# Side-chain substitutions in a minibinder for an Imm26 family immunity protein

The starting design was a helical minibinder of 86 residues, modelled against an Imm26 family immunity protein from Hyphomicrobiales.

Target sequence: MNSTRKIRRKRGDIVKIQLENGYFTYALALKSPLFAFFDIRTKDDLSVSDICKSKVIFALWVMDYAVTKGVWAIYDHVVLPAETSLEDVIFYKQDKISGKIYSYSNIDCSEHPITFEETEGKEAAAVWDPSHVEDRLRDYFAGAPNKWVQSLKARRLE

Starting binder sequence: MEKFKVSDLIKFLKENLKKSEIAKKLIKEIENKEELDADELFEALKKAKKGILGMYLLILIASFFAEKEEDEIADALMDKVYDNYQ

Computed backbone of the complex, before any changes:
């Protein structure tokens, strides 16, 4: 292999993510650029079976360099069906000027206008830096709010 | 700056993003061109849609070029994402 070729994550790759004090967690690469993050905080390596049985706490789009620059190491791989509910994610984005809010489907890339109330329970559309995802994971496991999540929340205008 | 064939991109968009109104608008902006570079594609994308939803289409396009091992184009598109959306 030529040393200039990037290591791309593939759908079904499992990455290992370092947290703090020797703890780590895992995420599952889904349809690019989506990852699902598991409710796992451990010091011991887990099997693919145990990882994949774990609860998914959130799904996010993540910058490609999380894997291409080796920030998150590929740990293992699972064969995923062509369609999985894990990829059935609806994001929202609020336009900063007009305040109008749109949903965006991860499945088919369609977009639709939605109300402020319809943002409840949905993830804000953003492509996350891996270090910010790591902060969010640490906050989640500590039972604390995350500043990046707060900064992305929709606002009711007027 | 490296250029890519517009026909390759249009094929990808039509095959993978059939329901995307942003992708349809982007096709209209670029279909008359034979080749583009990352700057020209970004300007066409801005005409089709501004904001975060255009960013995500740009990321998917960058991934397409990365899979074709056209890393210079993929990297240039990701630089547009970083410079304009973060």
């Amino acid at each position: 292999m030529n040393s200039t070729r990037k290591i791309r994550r593939k759908r079904g790759d499992i990455v290992k993510i370092q947290l703090e004090n020797g703890y780590f967690t895992y995420a599952l690469a889904l349809k690019s650029p989506l990852f699902a993050f598991f409710d796992i905080r451990t010091k011991d390596d887990l099997s693919v079976s145990d990882i994949c049985k774990s609860k998914v706490i959130f799904a996010l789009w993540v910058m490609d360099y999380a894997v291409t620059k080796g920030v998150w190491a590929i740990y293992d791989h699972v064969v995923l069906p062509a369609e999985t509910s894990l990829e059935d994610v609806i994001f929202y984005k609020q336009d900063k000027i007009s305040g109008k809010i749109y949903s965006y489907s991860n499945i088919d890339c369609s977009e639709h206008p939605i109300t402020f109330e319809e943002t409840e329970g949905k993830e804000a559309a953003a492509v996350w830096d891996p270090s910010h995802v790591e902060d969010r994971l640490r906050d989640y496991f500590a039972g604390a709010p995350n500043k990046w999540v707060q900064s992305l929340k929709a606002r009711r205008l007027e | 700056m490296e250029k890519f064939k517009v026909s390759d991109l249009i094929k990808f968009l039509k095959e993978n993003l059939k329901k995307s109104e942003i992708a349809k608008k982007l096709i209209k902006e670029i279909e008359n061109k034979e080749e583009l570079d990352a700057d020209e594609l970004f300007e066409a994308l801005k005409k089709a849609k501004k904001g975060i939803l255009g960013m995500y289409l740009l990321i998917l396009i960058a991934s397409f070029f990365a899979e074709k091992e056209e890393d210079e184009i993929a990297d240039a598109l990701m630089d547009k994402v970083y410079d304009n959306y973060q």

Helix 4 of the binder formed the centre of the interface. Its Ile52, Leu53, Tyr56 and Ile59 lay across a target surface that included Pro33, Trp61, Lys93, Tyr104 and Ala125 to Val127. On one side, the binder loop carrying Leu17, Lys19 and Ser20 met target Asp108 and Cys109. On the other, acidic binder residues in and near helix 5 faced target Arg5 and Lys6.

All structures and binding effects here were computed rather than measured, and may be mistaken. Each variant was built on, and compared with, the best design up to that point, called the reference.

## Isoleucine 59 to tyrosine and tyrosine 82 to aspartate

Changing isoleucine 59 to tyrosine in helix 4 and tyrosine 82 to aspartate in helix 5 was predicted to be beneficial. Ile59 had rested on target Pro33 and Val127, whereas Tyr59 lay against Pro33 and Asp64 and hydrogen bonded to the Asp64 backbone, which an isoleucine side chain cannot do. Tyr82 had lacked a stable partner, and Asp82 brought its negative charge near that of target Asp64.

The binder also shifted, and its Tyr56 gained a hydrogen bond to target Asn106. The new bonds may have outweighed any repulsion, but neither substitution can be credited alone. Both were carried forward.

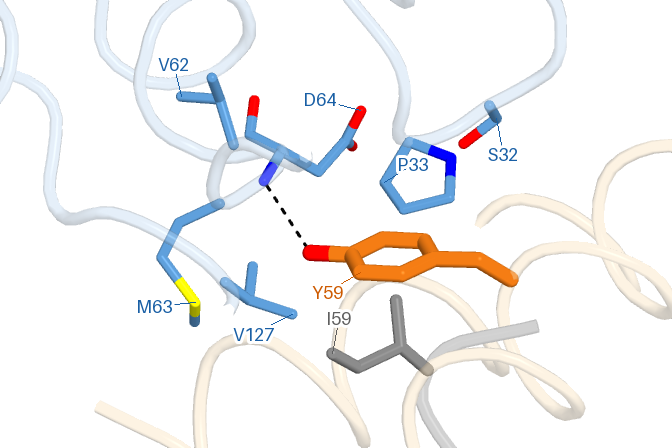
Isoleucine 59 to tyrosine, with the old side chain in gray, the new one in orange, and target residues including Pro33, Asp64 and Val127 in blue. Each close-up shows one of several predicted models, with close polar atoms joined by dashes; the text goes by what most predictions agree on, which may be fewer bonds.

## Asparagine 16 to serine

In helix 1, asparagine 16 to serine was predicted to be neutral. Asn16 had made no lasting contact, and Ser16 only grazed target Asp108, so there was probably little to gain or lose. The reference was unchanged.

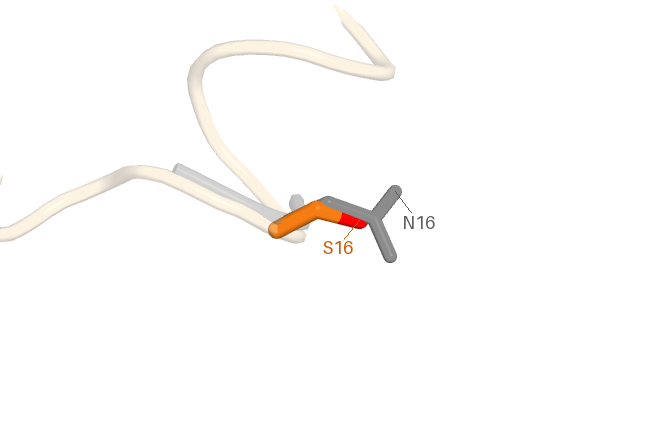
Asparagine 16 to serine, with no target residue near enough to be shown.

## Leucine 53 to lysine

Predicted affinity fell with leucine 53 to lysine in helix 4. Leu53 had leaned on target Lys93 and Tyr104. The lysine kept Tyr104 and formed a salt bridge with target Glu111, but lost Lys93. The ion pair may not have repaid the cost of partly burying a charge beside another lysine. Leucine was retained.

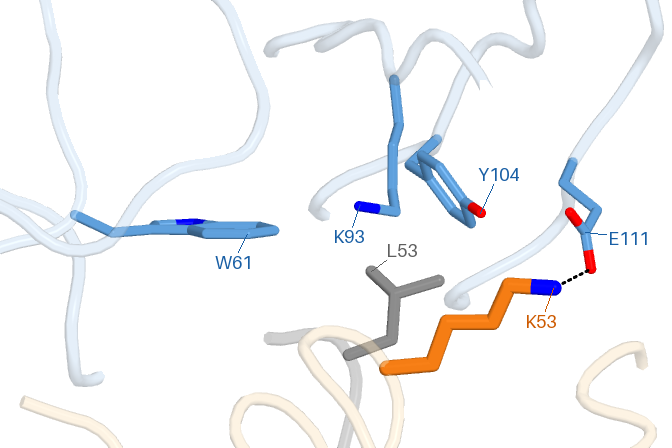
Leucine 53 to lysine, among target Trp61, Lys93, Tyr104 and Glu111.

## Aspartate 75 to arginine and methionine 78 to alanine

The variant combining aspartate 75 to arginine with methionine 78 to alanine, both in helix 5, came out behind in the prediction. Asp75 had formed a salt bridge with target Arg8, and Met78 had touched Arg8 and Asp64. The variant could not be placed reliably on the target, so its contacts are unknown. Charge repulsion and lost packing are both plausible causes, and neither substitution was kept.

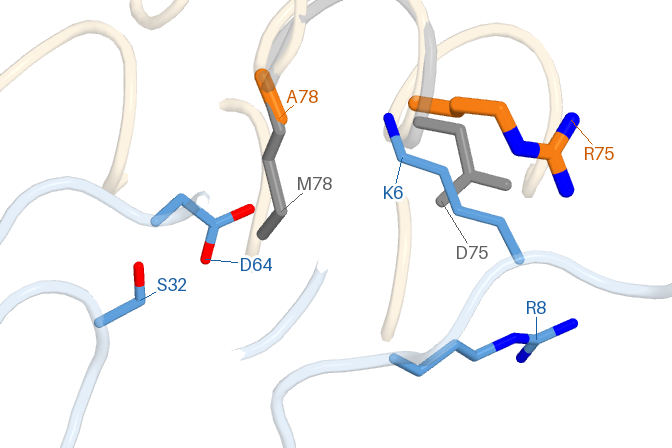
Aspartate 75 to arginine and methionine 78 to alanine, with target Lys6, Arg8, Ser32 and Asp64.

## Tyrosine 56 to histidine

Tyrosine 56 to histidine, in helix 4, gave a far better predicted binder. Tyr56 had sat among target Pro33, Trp61, Tyr104, Asn106 and Cys109, hydrogen bonding to the side chain and backbone of Asn106. His56 gave up Cys109 and the backbone bond but kept the other neighbours, and it hydrogen bonded to both Tyr104 and Asn106.

Histidine has a smaller ring, whose nitrogens can donate or accept hydrogen bonds. It probably fitted this partly aromatic, partly polar site more comfortably. The variant became the reference.

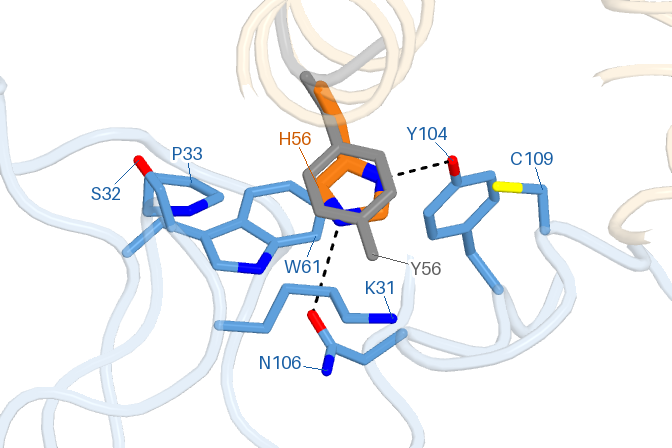
Tyrosine 56 to histidine, with surrounding target residues including Pro33, Trp61, Tyr104 and Asn106.

## Lysine 19 to serine and aspartate 75 to histidine

Together, lysine 19 to serine and aspartate 75 to histidine were predicted to be deleterious. In the loop, Lys19 had lain against target Asp108, while Ser19 merely brushed Ser110. In helix 5, His75 found nothing to replace the salt bridge with target Arg8, and binder Asp82 lost its hold on target Asp64. Either substitution could have been responsible, and both were dropped.

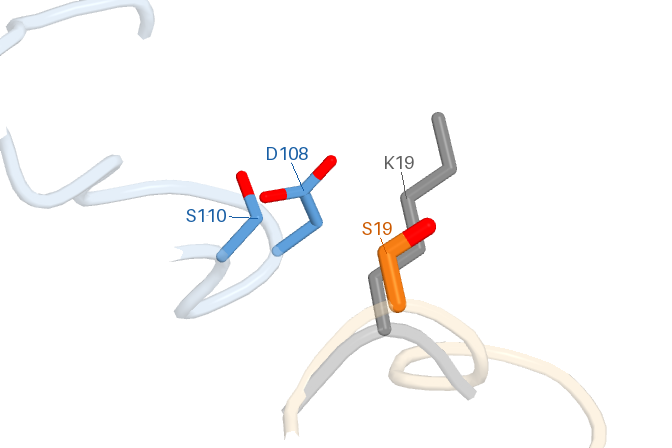
Lysine 19 to serine, near target Asp108 and Ser110.

## Serine 20 to alanine

The loop substitution serine 20 to alanine produced a poorer predicted binder. Both residues touched target Cys109, so the local contacts do not explain the result. Binder Asp82 lost its bonds to the target backbone, but that alone need not be the cause. The serine hydroxyl may have helped to shape the loop, and Ser20 stayed.

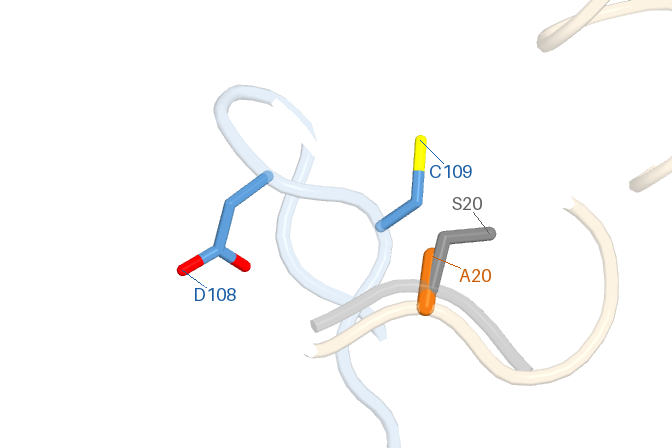
Serine 20 to alanine, beside target Asp108 and Cys109.

## Isoleucine 22 to alanine

Shortening isoleucine 22 to alanine in helix 2 was predicted to be harmless. Ile22 had only skimmed target Tyr104 and Glu111, and Ala22 had no regular partner. Binder Lys49 gained a salt bridge with target Glu111, while Asp82 again lost its backbone bonds, this time without a net penalty. The reference stood.

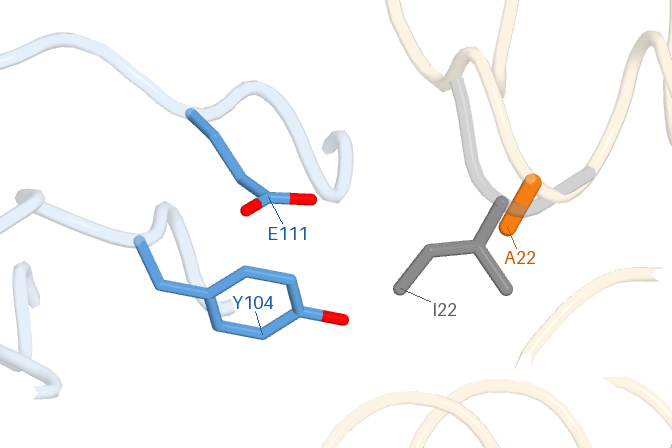
Isoleucine 22 to alanine, with target Tyr104 and Glu111.

## Aspartate 75 to alanine

Predicted affinity hardly moved with aspartate 75 to alanine. The salt bridge to target Arg8 disappeared, leaving a faint contact with target Lys6. The bridge therefore seemed dispensable, which suggests that the earlier variants at this position suffered from the incoming arginine or histidine, or from their accompanying substitutions. Asp75 remained.

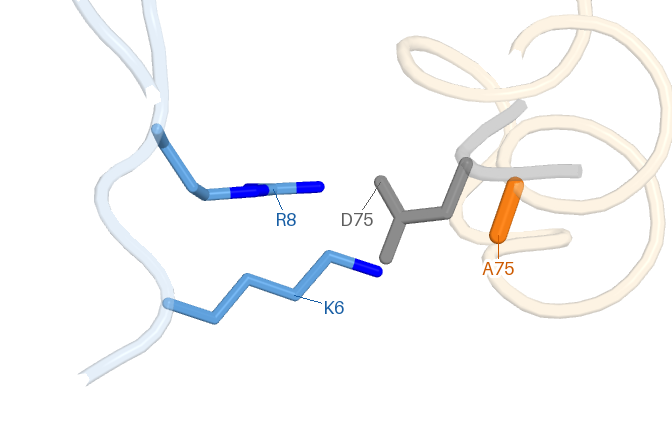
Aspartate 75 to alanine, near target Lys6 and Arg8.

## Isoleucine 22 to valine

Isoleucine 22 to valine came out about level in the prediction and was not adopted. Like alanine, valine gave up the marginal contacts with target Tyr104 and Glu111, supporting the view that this position contributed little to the interface.

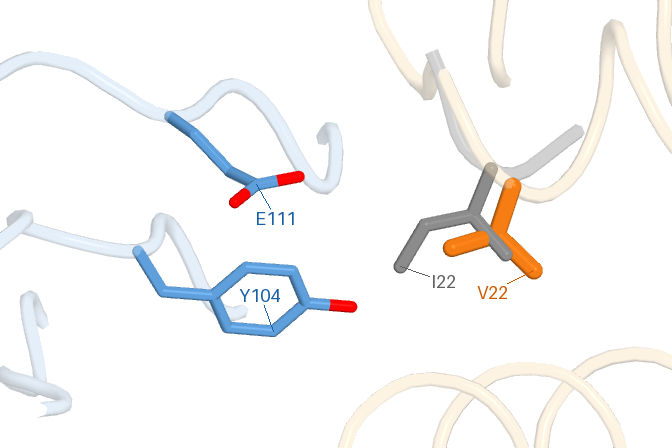
Isoleucine 22 to valine, with target Tyr104 and Glu111.

## Tyrosine 85 to alanine

In the binder's C-terminal tail, tyrosine 85 to alanine was predicted to be helpful. Tyr85 had scarcely reached target Met63, whereas Ala85 settled on target Val127 and its neighbour Gln86 met Met63. Farther away, binder Asp71 gained a salt bridge with target Arg8, and Tyr59 lost its bond to the target backbone. Removing a bulky, poorly engaged ring may have let the tail lie closer. The substitution was carried forward.

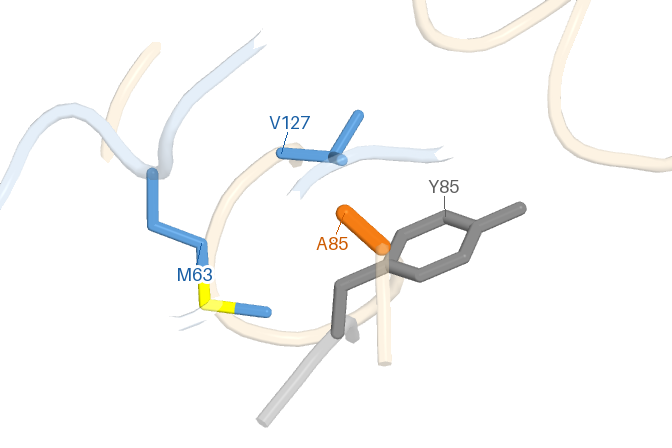
Tyrosine 85 to alanine, beside target Met63 and Val127.

## Methionine 78 to glutamate

Changing methionine 78 to glutamate was predicted to be neutral. Met78 had rested against target Asp64. Glu78 paired with target Arg8 but also came near the negative charge of Asp64, so attraction and repulsion may have cancelled. Methionine was kept.

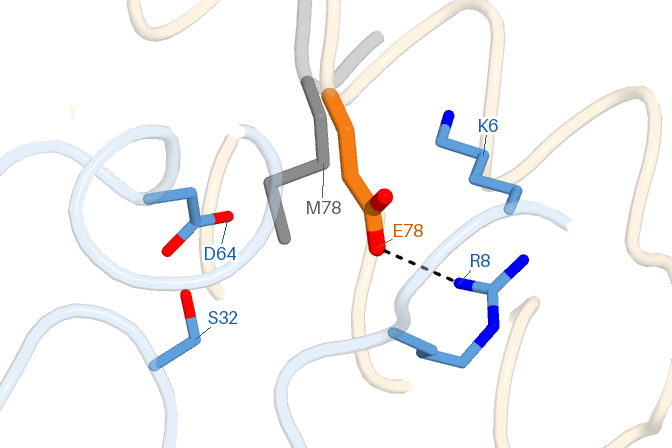
Methionine 78 to glutamate, with target Lys6, Arg8, Ser32 and Asp64.

## Leucine 17 to tyrosine

With leucine 17 to tyrosine, predicted affinity rose. In the reference, this loop residue had touched only target Asp108, but Tyr17 covered both Asp108 and Cys109. Its broad ring probably lay better against this edge of the target, although binder Lys19 lost contact with Asp108. This variant became the reference.

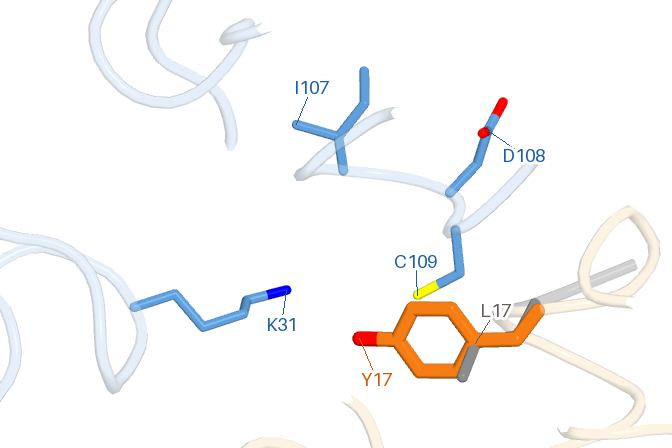
Leucine 17 to tyrosine, near target Lys31, Ile107, Asp108 and Cys109.

## Leucine 53 to phenylalanine and aspartate 82 to glutamate

Pairing leucine 53 to phenylalanine with aspartate 82 to glutamate left predicted affinity about the same. Phe53 kept the contacts with target Lys93, Tyr104 and Glu111 and added Ala125. Glu82 preserved the hydrogen bonds to the backbone of target Asp64 and Tyr65 without the close approach of like charges. These apparent gains brought no net benefit, for reasons the contacts do not reveal, and neither substitution was adopted.

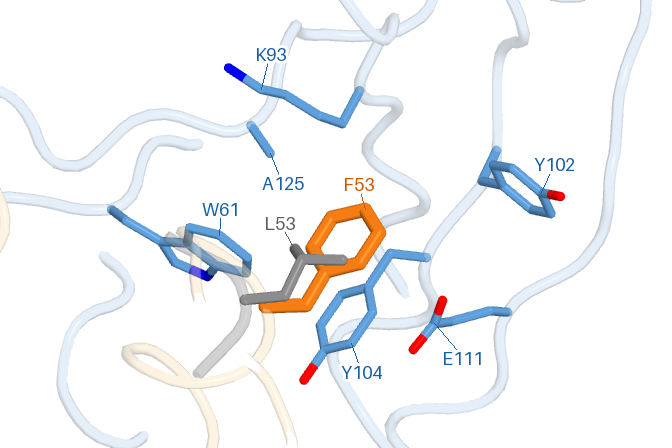
Leucine 53 to phenylalanine, with target residues including Lys93, Tyr104, Glu111 and Ala125.

## Alanine 66 to aspartate

Alanine 66 to aspartate, in helix 4, was predicted to be harmless. Contact with target Arg8 gave way to a salt bridge with target Lys10, while binder Asp71 lost its bridge to Arg8. The exchange appeared to be even, and alanine stayed.

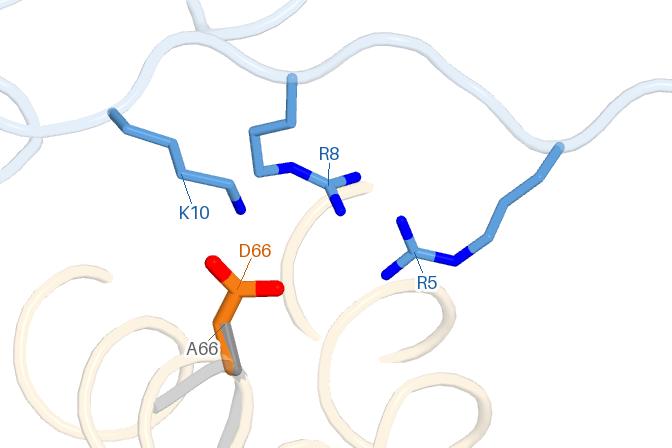
Alanine 66 to aspartate, near target Arg5, Arg8 and Lys10.

## Methionine 78 to asparagine

Methionine 78 to asparagine came out neither ahead nor behind in the prediction. The shorter, polar side chain still touched target Asp64, suggesting that this site did not need a long hydrophobic residue. The reference was unchanged.

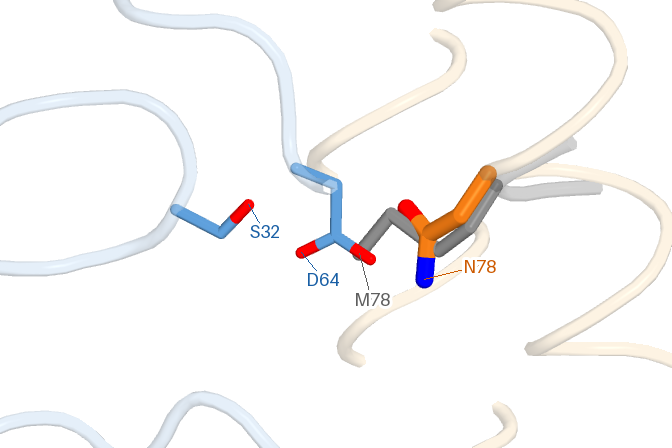
Methionine 78 to asparagine, beside target Ser32 and Asp64.

## The final design and what the target favors

The best design combined leucine 17 to tyrosine, tyrosine 56 to histidine, isoleucine 59 to tyrosine, tyrosine 82 to aspartate and tyrosine 85 to alanine. It was a far better predicted binder than the starting design, and its interface was modelled with confidence.

Final binder sequence: MEKFKVSDLIKFLKENYKKSEIAKKLIKEIENKEELDADELFEALKKAKKGILGMHLLYLIASFFAEKEEDEIADALMDKVDDNAQ

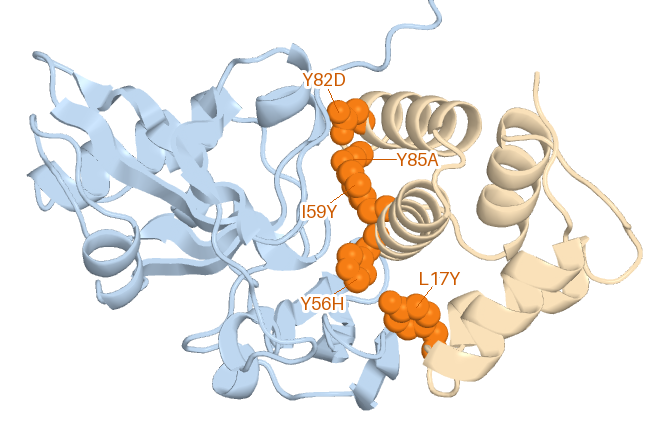
The final complex, with the target in pale blue, the binder in pale orange, and side chains that differ from the start as orange spheres.

The predictions favor an interface centred on binder helix 4. The clearest preference is for histidine over tyrosine at position 56, where a compact polar ring rests on target Pro33 and Trp61 and hydrogen bonds to Tyr104 and Asn106. Around it, binder Ile52 covers target Ala125 to Val127, position 53 suits a nonpolar side chain against target Lys93 and Tyr104, and Tyr59 meets target Pro33 and Val127. Tyr59 is supported only jointly with Asp82, which reaches the target backbone at Asp64 and Tyr65.

At the edges, the predictions favor tyrosine at binder position 17 and serine at 20, both against target Cys109, and a small residue at 85 against target Val127. Binder Asp71 and Asp75 complement the target's basic N-terminal segment, although positions 75 and 78 tolerate some change, as do 16, 22 and 66.

The predictions argue against lysine at 53, alanine at 20 and, less certainly because they were tried only alongside other substitutions, arginine or histidine at 75. They also caution against relying on a new salt bridge, since those introduced at positions 53, 66 and 78 did not raise predicted affinity.